# Mutating a nanobody against a Bacteroidota Fe2OG dioxygenase domain

The surface this nanobody covered was a patch of loops, strands and the edge of a short helix on an Fe2OG dioxygenase domain-containing protein from Bacteroidota. It offered hydrophobic side chains, exposed backbone and several glutamates.

Target sequence: MNSFFSEDNWINWVDALSENHYVVIDNILPTEVLHDLKSSFDERVQEEQLRKAAIGTLNQKHVDRSIRGDEILWLDQNIADRRIRTFFDLADEIKQNLNRYCYLSLSGYEFHFAHYPVGTFYKRHLDQFQGRNNRLISMILYLNEDWKPEYGGQLHLFLEDGREETILPTFGRMVMFKSDVLEHEVMLTAHDRYSITGWMLYQPVGLGFLEAAPVH

Starting nanobody: QVQLQESGGGLVQAGGSLRLSCTVSGRTSSNYVMGWFRQAAGKGREFVAAMDWSFGTTYHTDSVKGRFTISKDSAKNTMYLQMNSLKPEDTAVYYCAHSDGGLRAVRPENWDNWGQGTQVTVSS

The two are predicted to dock like this:
């Protein structure tokens, strides 16, 4: 598969990203692919919970680190889960088109499954300055089926002109935004909220396994 | 800085109702979360409910779901906790709290400002 989207689509999305510093793309992947991604996520969460239960009975200090890991599960391109491959193919196309049309020197990316538990919220922050890393474009793919507005959990963007934008975490929606420009927060959620979250990297650095990833 | 004032506590019989109020004053951000905690004698502060002020999303702990309702009146800068079907186990000092953000609403350390508390006593 050489292309998910036409050149006109990419030009329009790149223009939006350049002018507004963010873009929202609905229905980024087929529904069947999105369900497969969510199923892979659910399986890995169950697997990690079993691992944590076994470790937690042996070492309290290790349990504390495992508890923080409940919110994210890093993705490795070398994992032989075909359900994830289509997402990485899309990520490759996104990287290629950002380099082509935004004249970026992106060399890699990093992604993780993210679980934002019910009753959580995350204060206003800027992604690039967390951990002083080389993250240029923040990316979120939402995996929440049948999300209602009253569930909350919105991504709230603070635009440079003083406007604010609120984005519901609906199924199959991708948000991309400039990591060094847009401050954002995640509003209180009344339901569990799932996504694939990550970054396009200027010059790849090792994955941040020792540091909690920002929540979107 | 944010200041919080609770009111509405008191003595009530089991099965009864009570409404707590929390008036918010001082400087706040445009988006914040308000919440209610309670502390029974000899225990730590326990999360009861939270509400996103701007968008109205609410979250209640399981033990009060269906009985307690968090709400607001934006014109009065006041948050409420309507408590119905009260039980002796609900006896506690109730605190309102304010946060600009945190990971888990249930954790008291994620809250920036607290009221002085109001006593609720439920008699059998």
């Amino acid at each position: 598969m050489n292309s998910f989207f036409s050149e006109d689509n990419w030009i329009n999305w790149v223009d939006a990203l350049s002018e507004n510093h963010y873009v929202v793309i609905d229905n980024i992947l087929p529904t069947e692919v999105l369900h497969d991604l969510k199923s892979s996520f659910d399986e890995r969460v169950q697997e990690e919970q079993l691992r944590k239960a076994a470790i937690g009975t042996l070492n309290q200090k290790h349990v504390d680190r495992s508890i923080r890991g409940d919110e994210i599960l890093w993705l490795d391109q070398n994992i032989a889960d075909r359900r994830i491959r289509t997402f990485f193919d899309l990520a490759d196309e996104i990287k290629q088109n950002l380099n082509r049309y935004c004249y970026l020197s992106l060399s890699g990316y990093e992604f993780h499954f993210a679980h934002y538990p019910v009753g959580t919220f995350y204060k206003r922050h800027l992604d690039q300055f967390q951990g002083r890393n080389n993250r240029l474009i923040s990316m979120i793919l939402y995996l929440n089926e049948d999300w209602k507005p009253e569930y909350g959990g919105q991504l709230h963007l603070f635009l440079e002109d003083g406007r604010e934008e609120t984005i519901l975490p609906t199924f199959g929606r991708m948000v991309m935004f400039k990591s060094d420009v847009l401050e954002h927060e995640v509003m209180l959620t009344a339901h569990d909220r799932y996504s694939i979250t990550g970054w396009m990297l200027y010059q790849p650095v090792g994955l941040g396994f020792l540091e909690a990833a920002p929540v979107h | 800085q944010v200041q919080l004032q609770e009111s509405g506590g008191g003595l009530v019989q089991a099965g009864g109702s009570l409404r707590l109020s929390c008036t918010v004053s001082g400087r706040t951000s445009s988006n914040y979360v308000m919440g209610w905690f309670r502390q029974a004698a000899g225990k730590g502060r326990e999360f009861v409910a939270a509400m996103d002020w701007s968008f109205g999303t609410t979250y209640h702990t399981d033990s009060v779901k269906g009985r307690f309702t968090i709400s607001k009146d934006s014109a009065k800068n006041t948050m409420y906790l309507q408590m119905n079907s009260l039980k002796p186990e609900d006896t506690a000092v109730y605190y309102c709290a304010h946060s600009d953000g945190g990971l888990r609403a249930v954790r008291p350390e994620n809250w920036d400002n607290w009221g002085q508390g109001t006593q609720v006593t439920v008699s059998s």

All structures and outcomes here were computed, so each change in binding is a prediction rather than a measurement. Numbering is sequential along each chain and follows no antibody scheme.

At the start, the nanobody's CDR1 lay against target F121, E185, M187 and L188, and CDR2 reached from target V118 to H156. In CDR3, L103 and A105 made backbone hydrogen bonds with target F121 and G119. Each variant was compared with its parent, the best design up to that point.

## T57->F/R104->M

The variant T57->F/R104->M came out far behind in the prediction. Binder T57 had rested on target G152, and binder R104 had formed a salt bridge with target E71. The variant had no reliable pose. Crowding by the ring or loss of the charge could have been responsible.

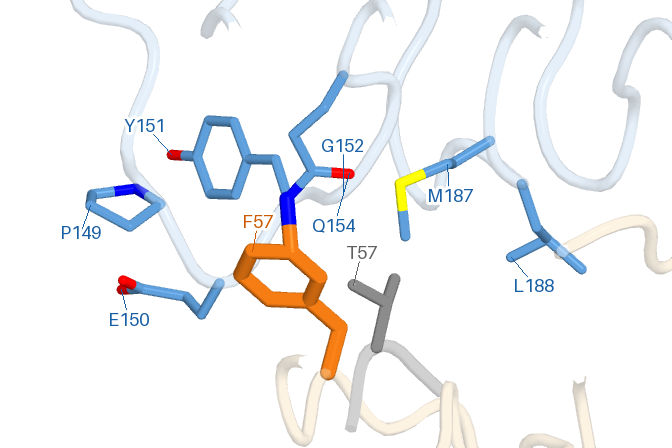
T57->F near target G152, M187 and L188, with the old side chain gray, the new one orange and target residues blue. Here and below, any dashes link polar atoms that lie close in one sampled model; some don't hold up in repeat predictions, and the text doesn't count them.

## S30->R/Y59->H/G102->N

S30->R/Y59->H/G102->N also fell far behind the parent. Binder Y59 had covered target V118 and G119, while G102 only grazed the target and S30 had no lasting contact. The variant could not be placed with confidence, leaving the cause open.

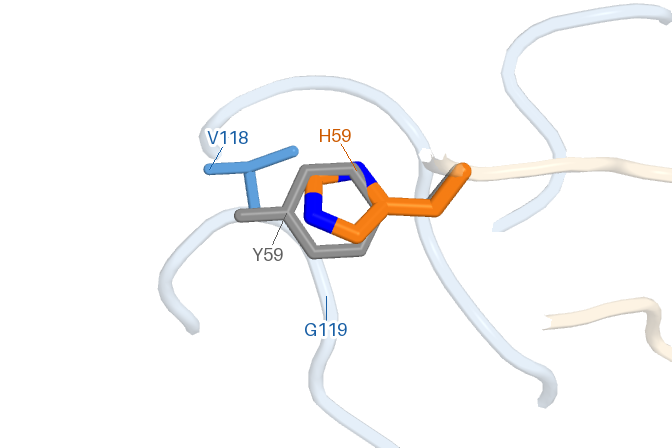
Y59->H laid onto the parent's pose, beside target V118 and G119.

## S99->T/L103->N/V106->S

S99->T/L103->N/V106->S came out ahead in the prediction and became the parent. Binder T99 still touched target F121, and N103 kept leucine's backbone bond to target F121 and contact with Y122. Binder position 106 stayed out of steady contact, and A105 stopped leaning on target F121. These contacts did not explain the gain.

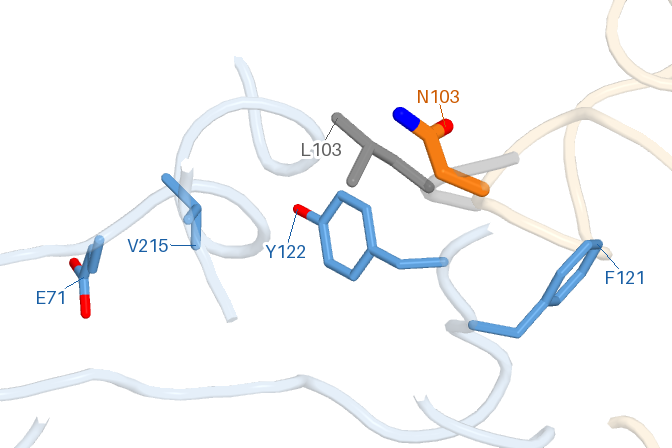
L103->N with target E71, F121 and Y122.

## D52->F/F55->L/T57->Q

The prediction put D52->F/F55->L/T57->Q far behind. In the parent, D52 met target L188, F55 spread over target H156, T166 and M187, and T57 met target G152. No dependable pose remained, perhaps because the larger side chains at 52 and 57 did not fit beneath CDR2.

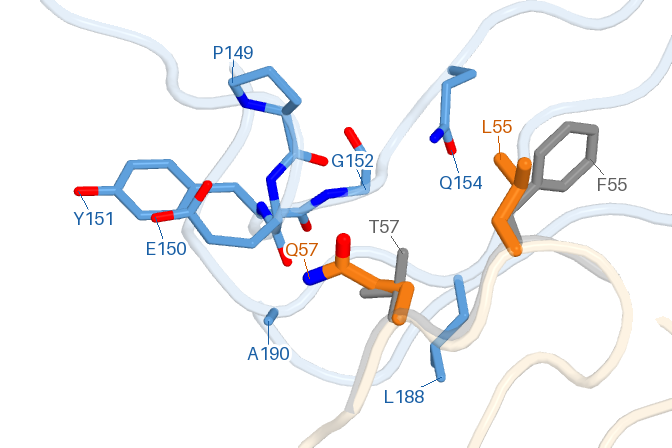
T57->Q and F55->L laid onto the parent's pose, near target G152, Q154 and L188.

## F55->Y/N103->F

With F55->Y/N103->F, the variant finished far behind. Binder Y55 kept target H156 and M187 but lost T166, while binder F103 retained the contacts with target F121 and Y122. So modest a change in contacts did not account for so large a drop.

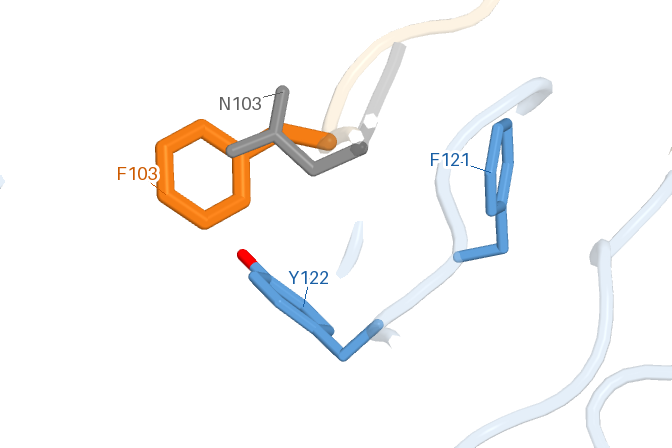
N103->F beside target F121 and Y122.

## Y59->L/T99->I/N103->W

Y59->L/T99->I/N103->W came out behind in the prediction. Binder L59 held target V118 but lost G119, and I99 stayed on target F121. The tryptophan kept the earlier contacts at 103 and also reached target I67, R68 and G69. Covering more of that loop was not enough to help this combination.

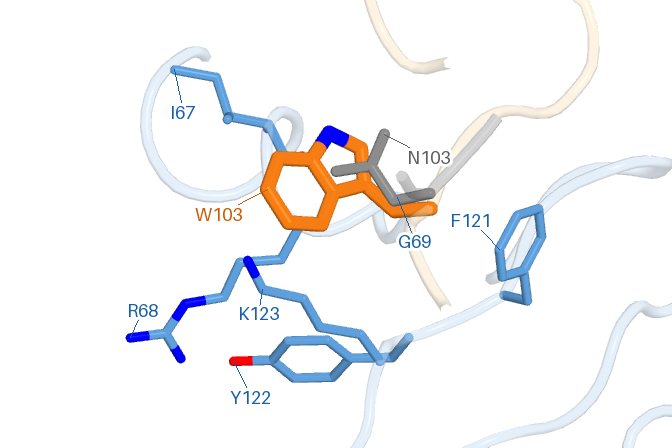
N103->W with target I67, R68, G69, F121 and Y122.

## V33->W/A105->I

V33->W/A105->I landed far behind the parent. Binder V33, in CDR1, had sat against target F121, and A105 had been held to target G119 by a backbone hydrogen bond. The variant found no convincing pose. Paired backbones leave little room, so extra bulk at or near them may have pushed the proteins apart.

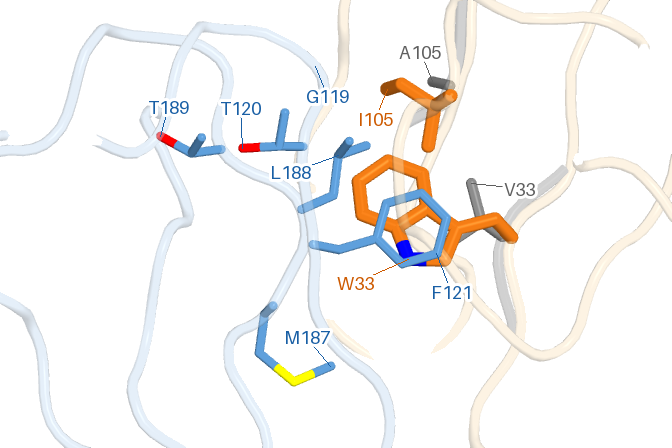
A105->I and V33->W laid onto the parent's pose, near target G119, F121 and L188.

## F55->G/W111->Y

F55->G/W111->Y moved ahead in the prediction, and both mutations were carried forward. Removing the CDR2 ring gave up target H156 and T166 and left only a glancing contact with M187. Binder T99 also lost target F121, while position 111 had no steady contact before or after. Lost contacts did not explain a gain, although glycine may have let CDR2 settle differently.

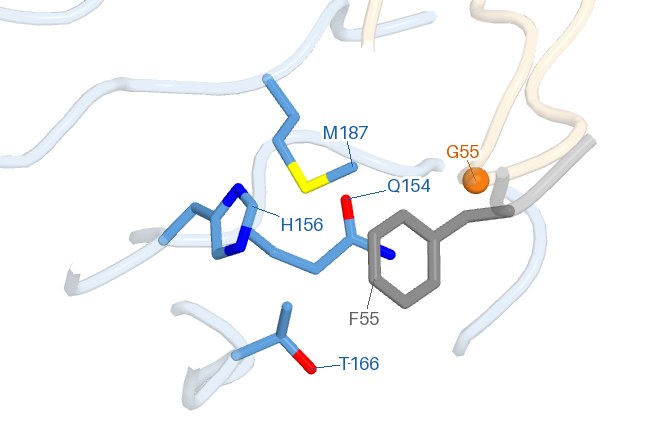
F55->G near target H156, T166 and M187.

## S54->L/Y59->I

The CDR2 pair S54->L/Y59->I came out ahead and became the new parent. Binder S54 had hardly reached target M187, whereas leucine nestled against it, a natural match for methionine's flexible, nonpolar side chain. Binder position 59 exchanged target V118 and G119 for A190. Either hydrophobic contact could have contributed to the predicted gain.

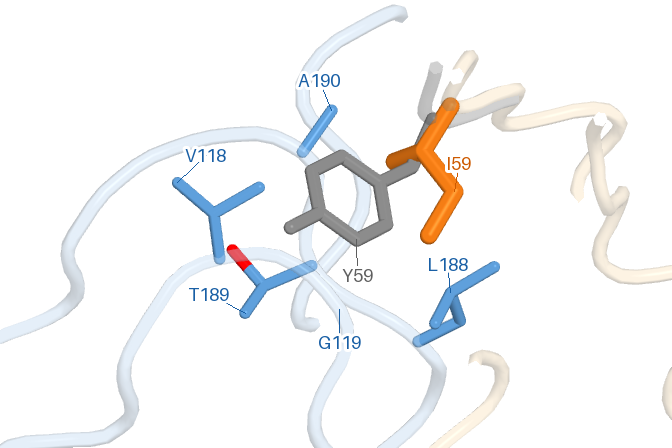
Y59->I with target V118, G119 and A190.

## D100->Q/G102->E/R107->K

In the prediction, D100->Q/G102->E/R107->K trailed the parent. Within CDR3, position 100 still only brushed target K123, and 107 remained without a steady partner. Binder E102 lay against target Y122 and K123, where glycine had skimmed F121 and K123, but made no salt bridge. Losing glycine's flexibility may have cost more than the contact returned.

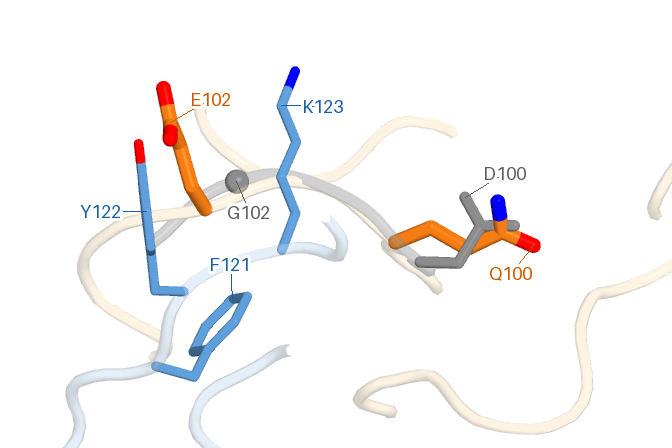
G102->E and D100->Q beside target F121, Y122 and K123.

## S30->F/L54->F/G101->L

S30->F/L54->F/G101->L ended up behind. In this parent, S30 hydrogen-bonded to target E164, which a phenylalanine side chain could not do. Binder F54 added target H156 to its M187 contact, L101 remained marginal like the glycine before it, and D52 gained a hydrogen bond to the backbone of target L188. The lost CDR1 bond was one plausible cost.

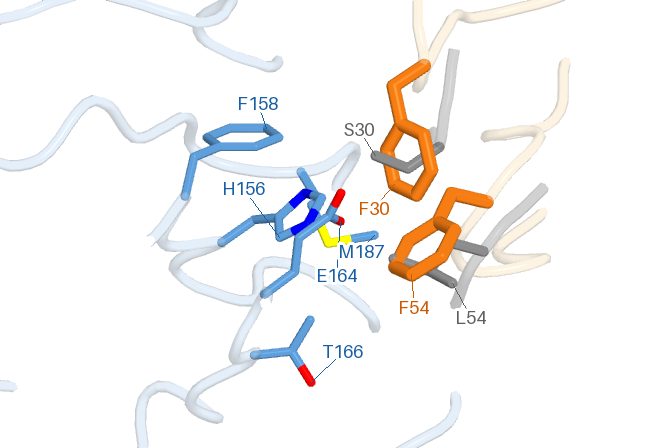
L54->F and S30->F with target H156, F158, E164 and M187.

## D52->G/G55->S

D52->G/G55->S came out about level in the prediction, so the parent was kept. Binder D52 had rested on target M187 and L188, while glycine scarcely reached L188. Binder S55 just skimmed target Q154 and M187. The aspartate therefore seemed dispensable, unless the serine made up for its loss.

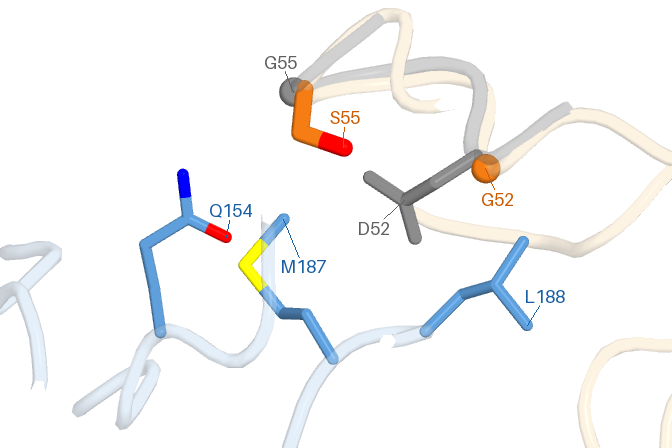
D52->G and G55->S near target Q154, M187 and L188.

## D52->I/G55->I/G101->V

D52->I/G55->I/G101->V dropped far behind the parent. Binder D52 had lain on target M187 and L188, and both glycines had been at the fringe of contact. No trustworthy pose emerged. Beta-branched residues restrict the backbone as well as adding bulk, so these may have distorted CDR2, CDR3 or both.

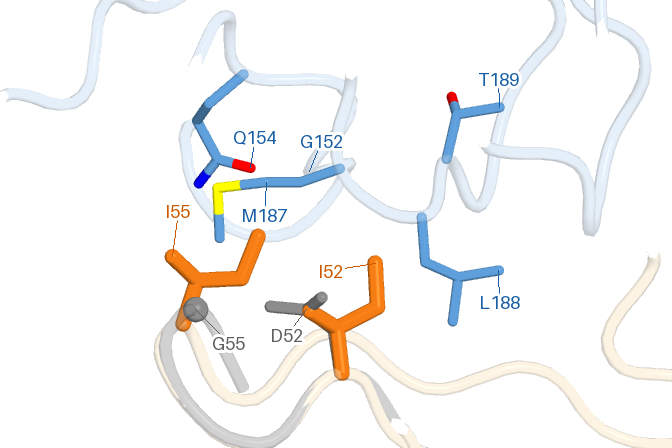
D52->I and G55->I laid onto the parent's pose, near target Q154, M187 and L188.

## G102->L/N103->T

The prediction left G102->L/N103->T far behind. By this stage, the parent's N103 lay on target R68 and G69 and hydrogen-bonded to the R68 backbone. Threonine lost that bond, though it added target I67 and kept the backbone pairing with F121. Binder L102 only grazed target F121, and D52 gained a bond to the target's L188 backbone. The missing asparagine bond, the replaced glycine or both may have mattered.

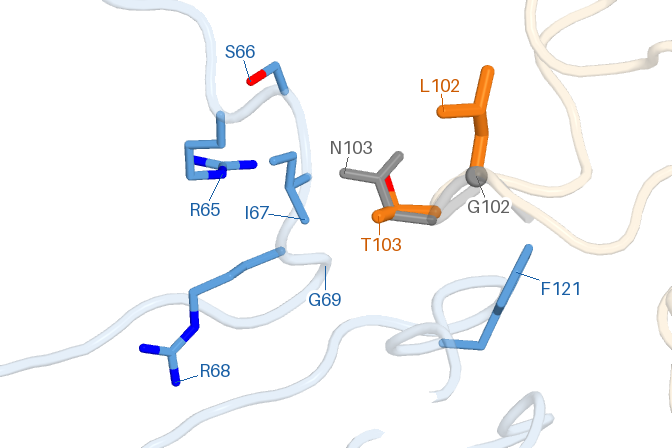
N103->T and G102->L with target I67, R68, G69 and F121.

## L54->S/N103->L

L54->S/N103->L, which restored two starting residues, came out behind. Binder S54 largely let go of target M187. Binder L103 kept its backbone bond to target F121 but traded R68 and G69 for Y122, and R104 gained a hydrogen bond to target T120. The result supported L54 and N103 as a pair without separating them.

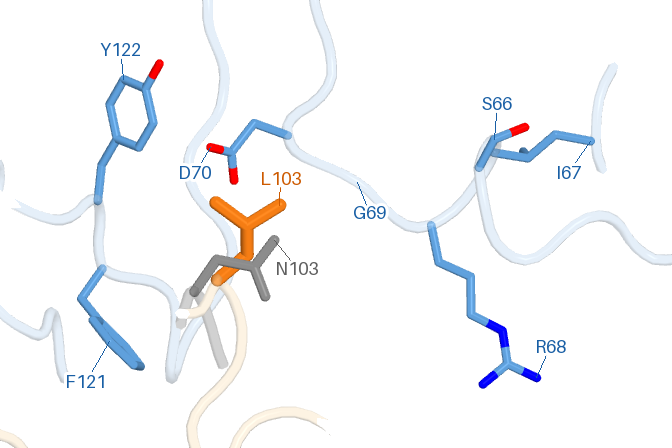
N103->L with target R68, G69, F121 and Y122.

## T57->E/G101->F

T57->E/G101->F was far behind in the prediction. The parent's T57 touched target G152 and A190 and hydrogen-bonded to the G152 backbone, while G101 brushed target F121 and K123. The variant had no reliable placement. Glutamate lacks threonine's hydroxyl donor, and a ring at 101 may have crowded CDR3.

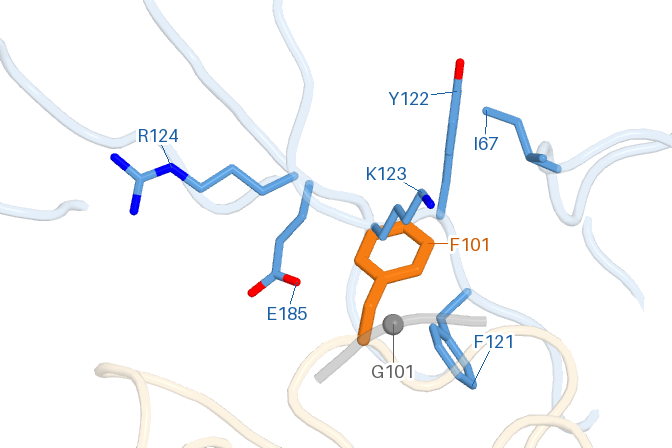
G101->F laid onto the parent's pose, near target I67, F121 and K123.

## D52->G/T58->F/N103->S

D52->G/T58->F/N103->S finished behind the parent. Binder G52 gave up most contact with target M187 and L188, position 58 still just grazed target A190, and N31 gained packing against target E185. Binder S103 still touched target R68 and paired with F121, but lost G69 and the R68 backbone bond. Since D52->G had been tolerated in another variant, suspicion fell on the shorter serine or on F58.

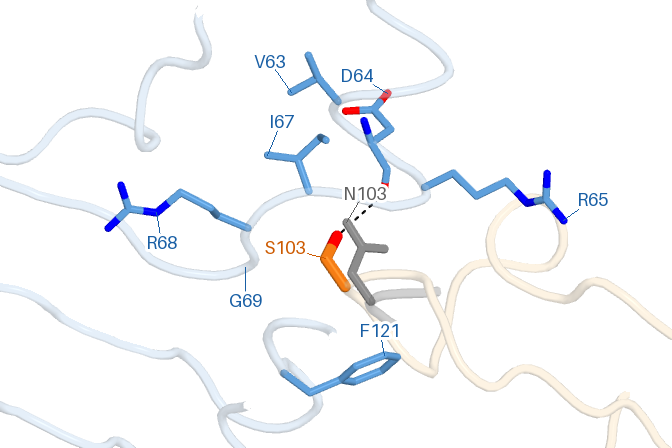
N103->S with target R68, G69 and F121.

## T57->W/G101->Q

T57->W/G101->Q came out far behind in the prediction. It removed the threonine bonded to target G152 and the glycine beside target F121 and K123, and no credible pose remained. Tryptophan was plausibly too large for that site, although the glutamine could have shared the blame.

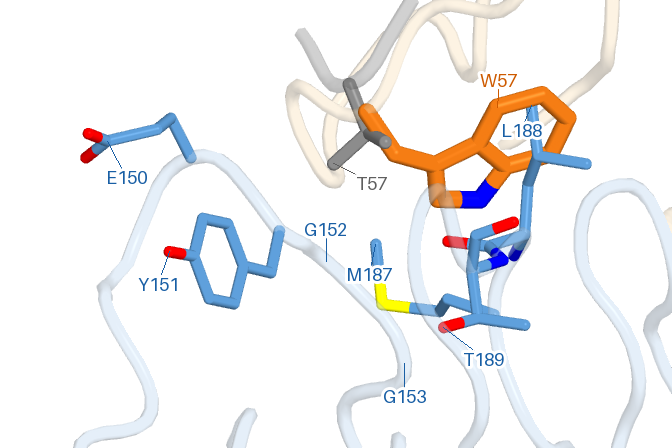
T57->W laid onto the parent's pose, near target Y151, G152 and L188.

## What the predictions favored

The best design came from the S54->L/Y59->I step and stood far ahead of the start, with a confidently predicted interface. Altogether it carried S54->L/F55->G/Y59->I/S99->T/L103->N/V106->S/W111->Y.

Final nanobody: QVQLQESGGGLVQAGGSLRLSCTVSGRTSSNYVMGWFRQAAGKGREFVAAMDWLGGTTIHTDSVKGRFTISKDSAKNTMYLQMNSLKPEDTAVYYCAHTDGGNRASRPENYDNWGQGTQVTVSS

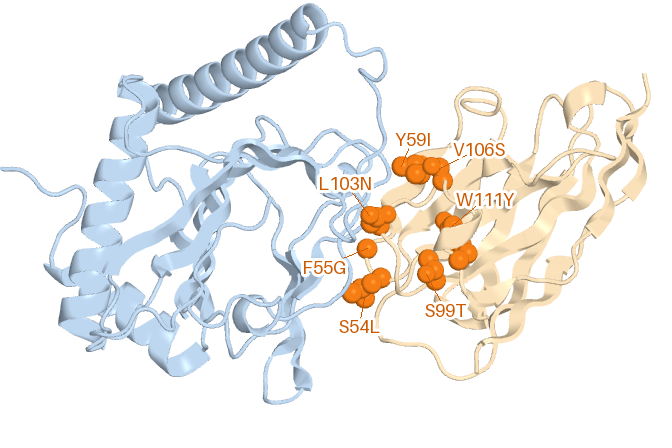
The final complex, with the target pale blue, the binder pale orange and side chains that differ from the start as orange spheres.

The predictions favored a binder that engaged the target's exposed backbone. Binder N103 and A105 paired their main chains with target F121 and G119, while N103 and T57 also bonded to the backbones of target R68 and G152. Compact polar side chains appeared to suit those two sites: every variant that replaced N103 or T57 fell behind, though always alongside other mutations. In CDR1, S30 and N31 supplied hydrogen bonds to target E164 and E185.

For hydrophobic contact, the favored design used moderate aliphatic side chains, with V33 on target F121, L54 on target M187 and I59 on target A190. Binder R104 rested on target T120, and D52 on target M187 and L188, although glycine at 52 was tolerated together with serine at 55.

What the predictions mostly disfavored was added bulk. Variants that enlarged binder positions 33, 52, 57 or 105 lost a reliable pose, and all that replaced G101 or G102 came out behind. These mutations were made in groups, so the lesson is a pattern: keep those positions and 55 small, preserve the hydrogen bonds to the target backbone, and avoid adding large rings merely to cover more surface.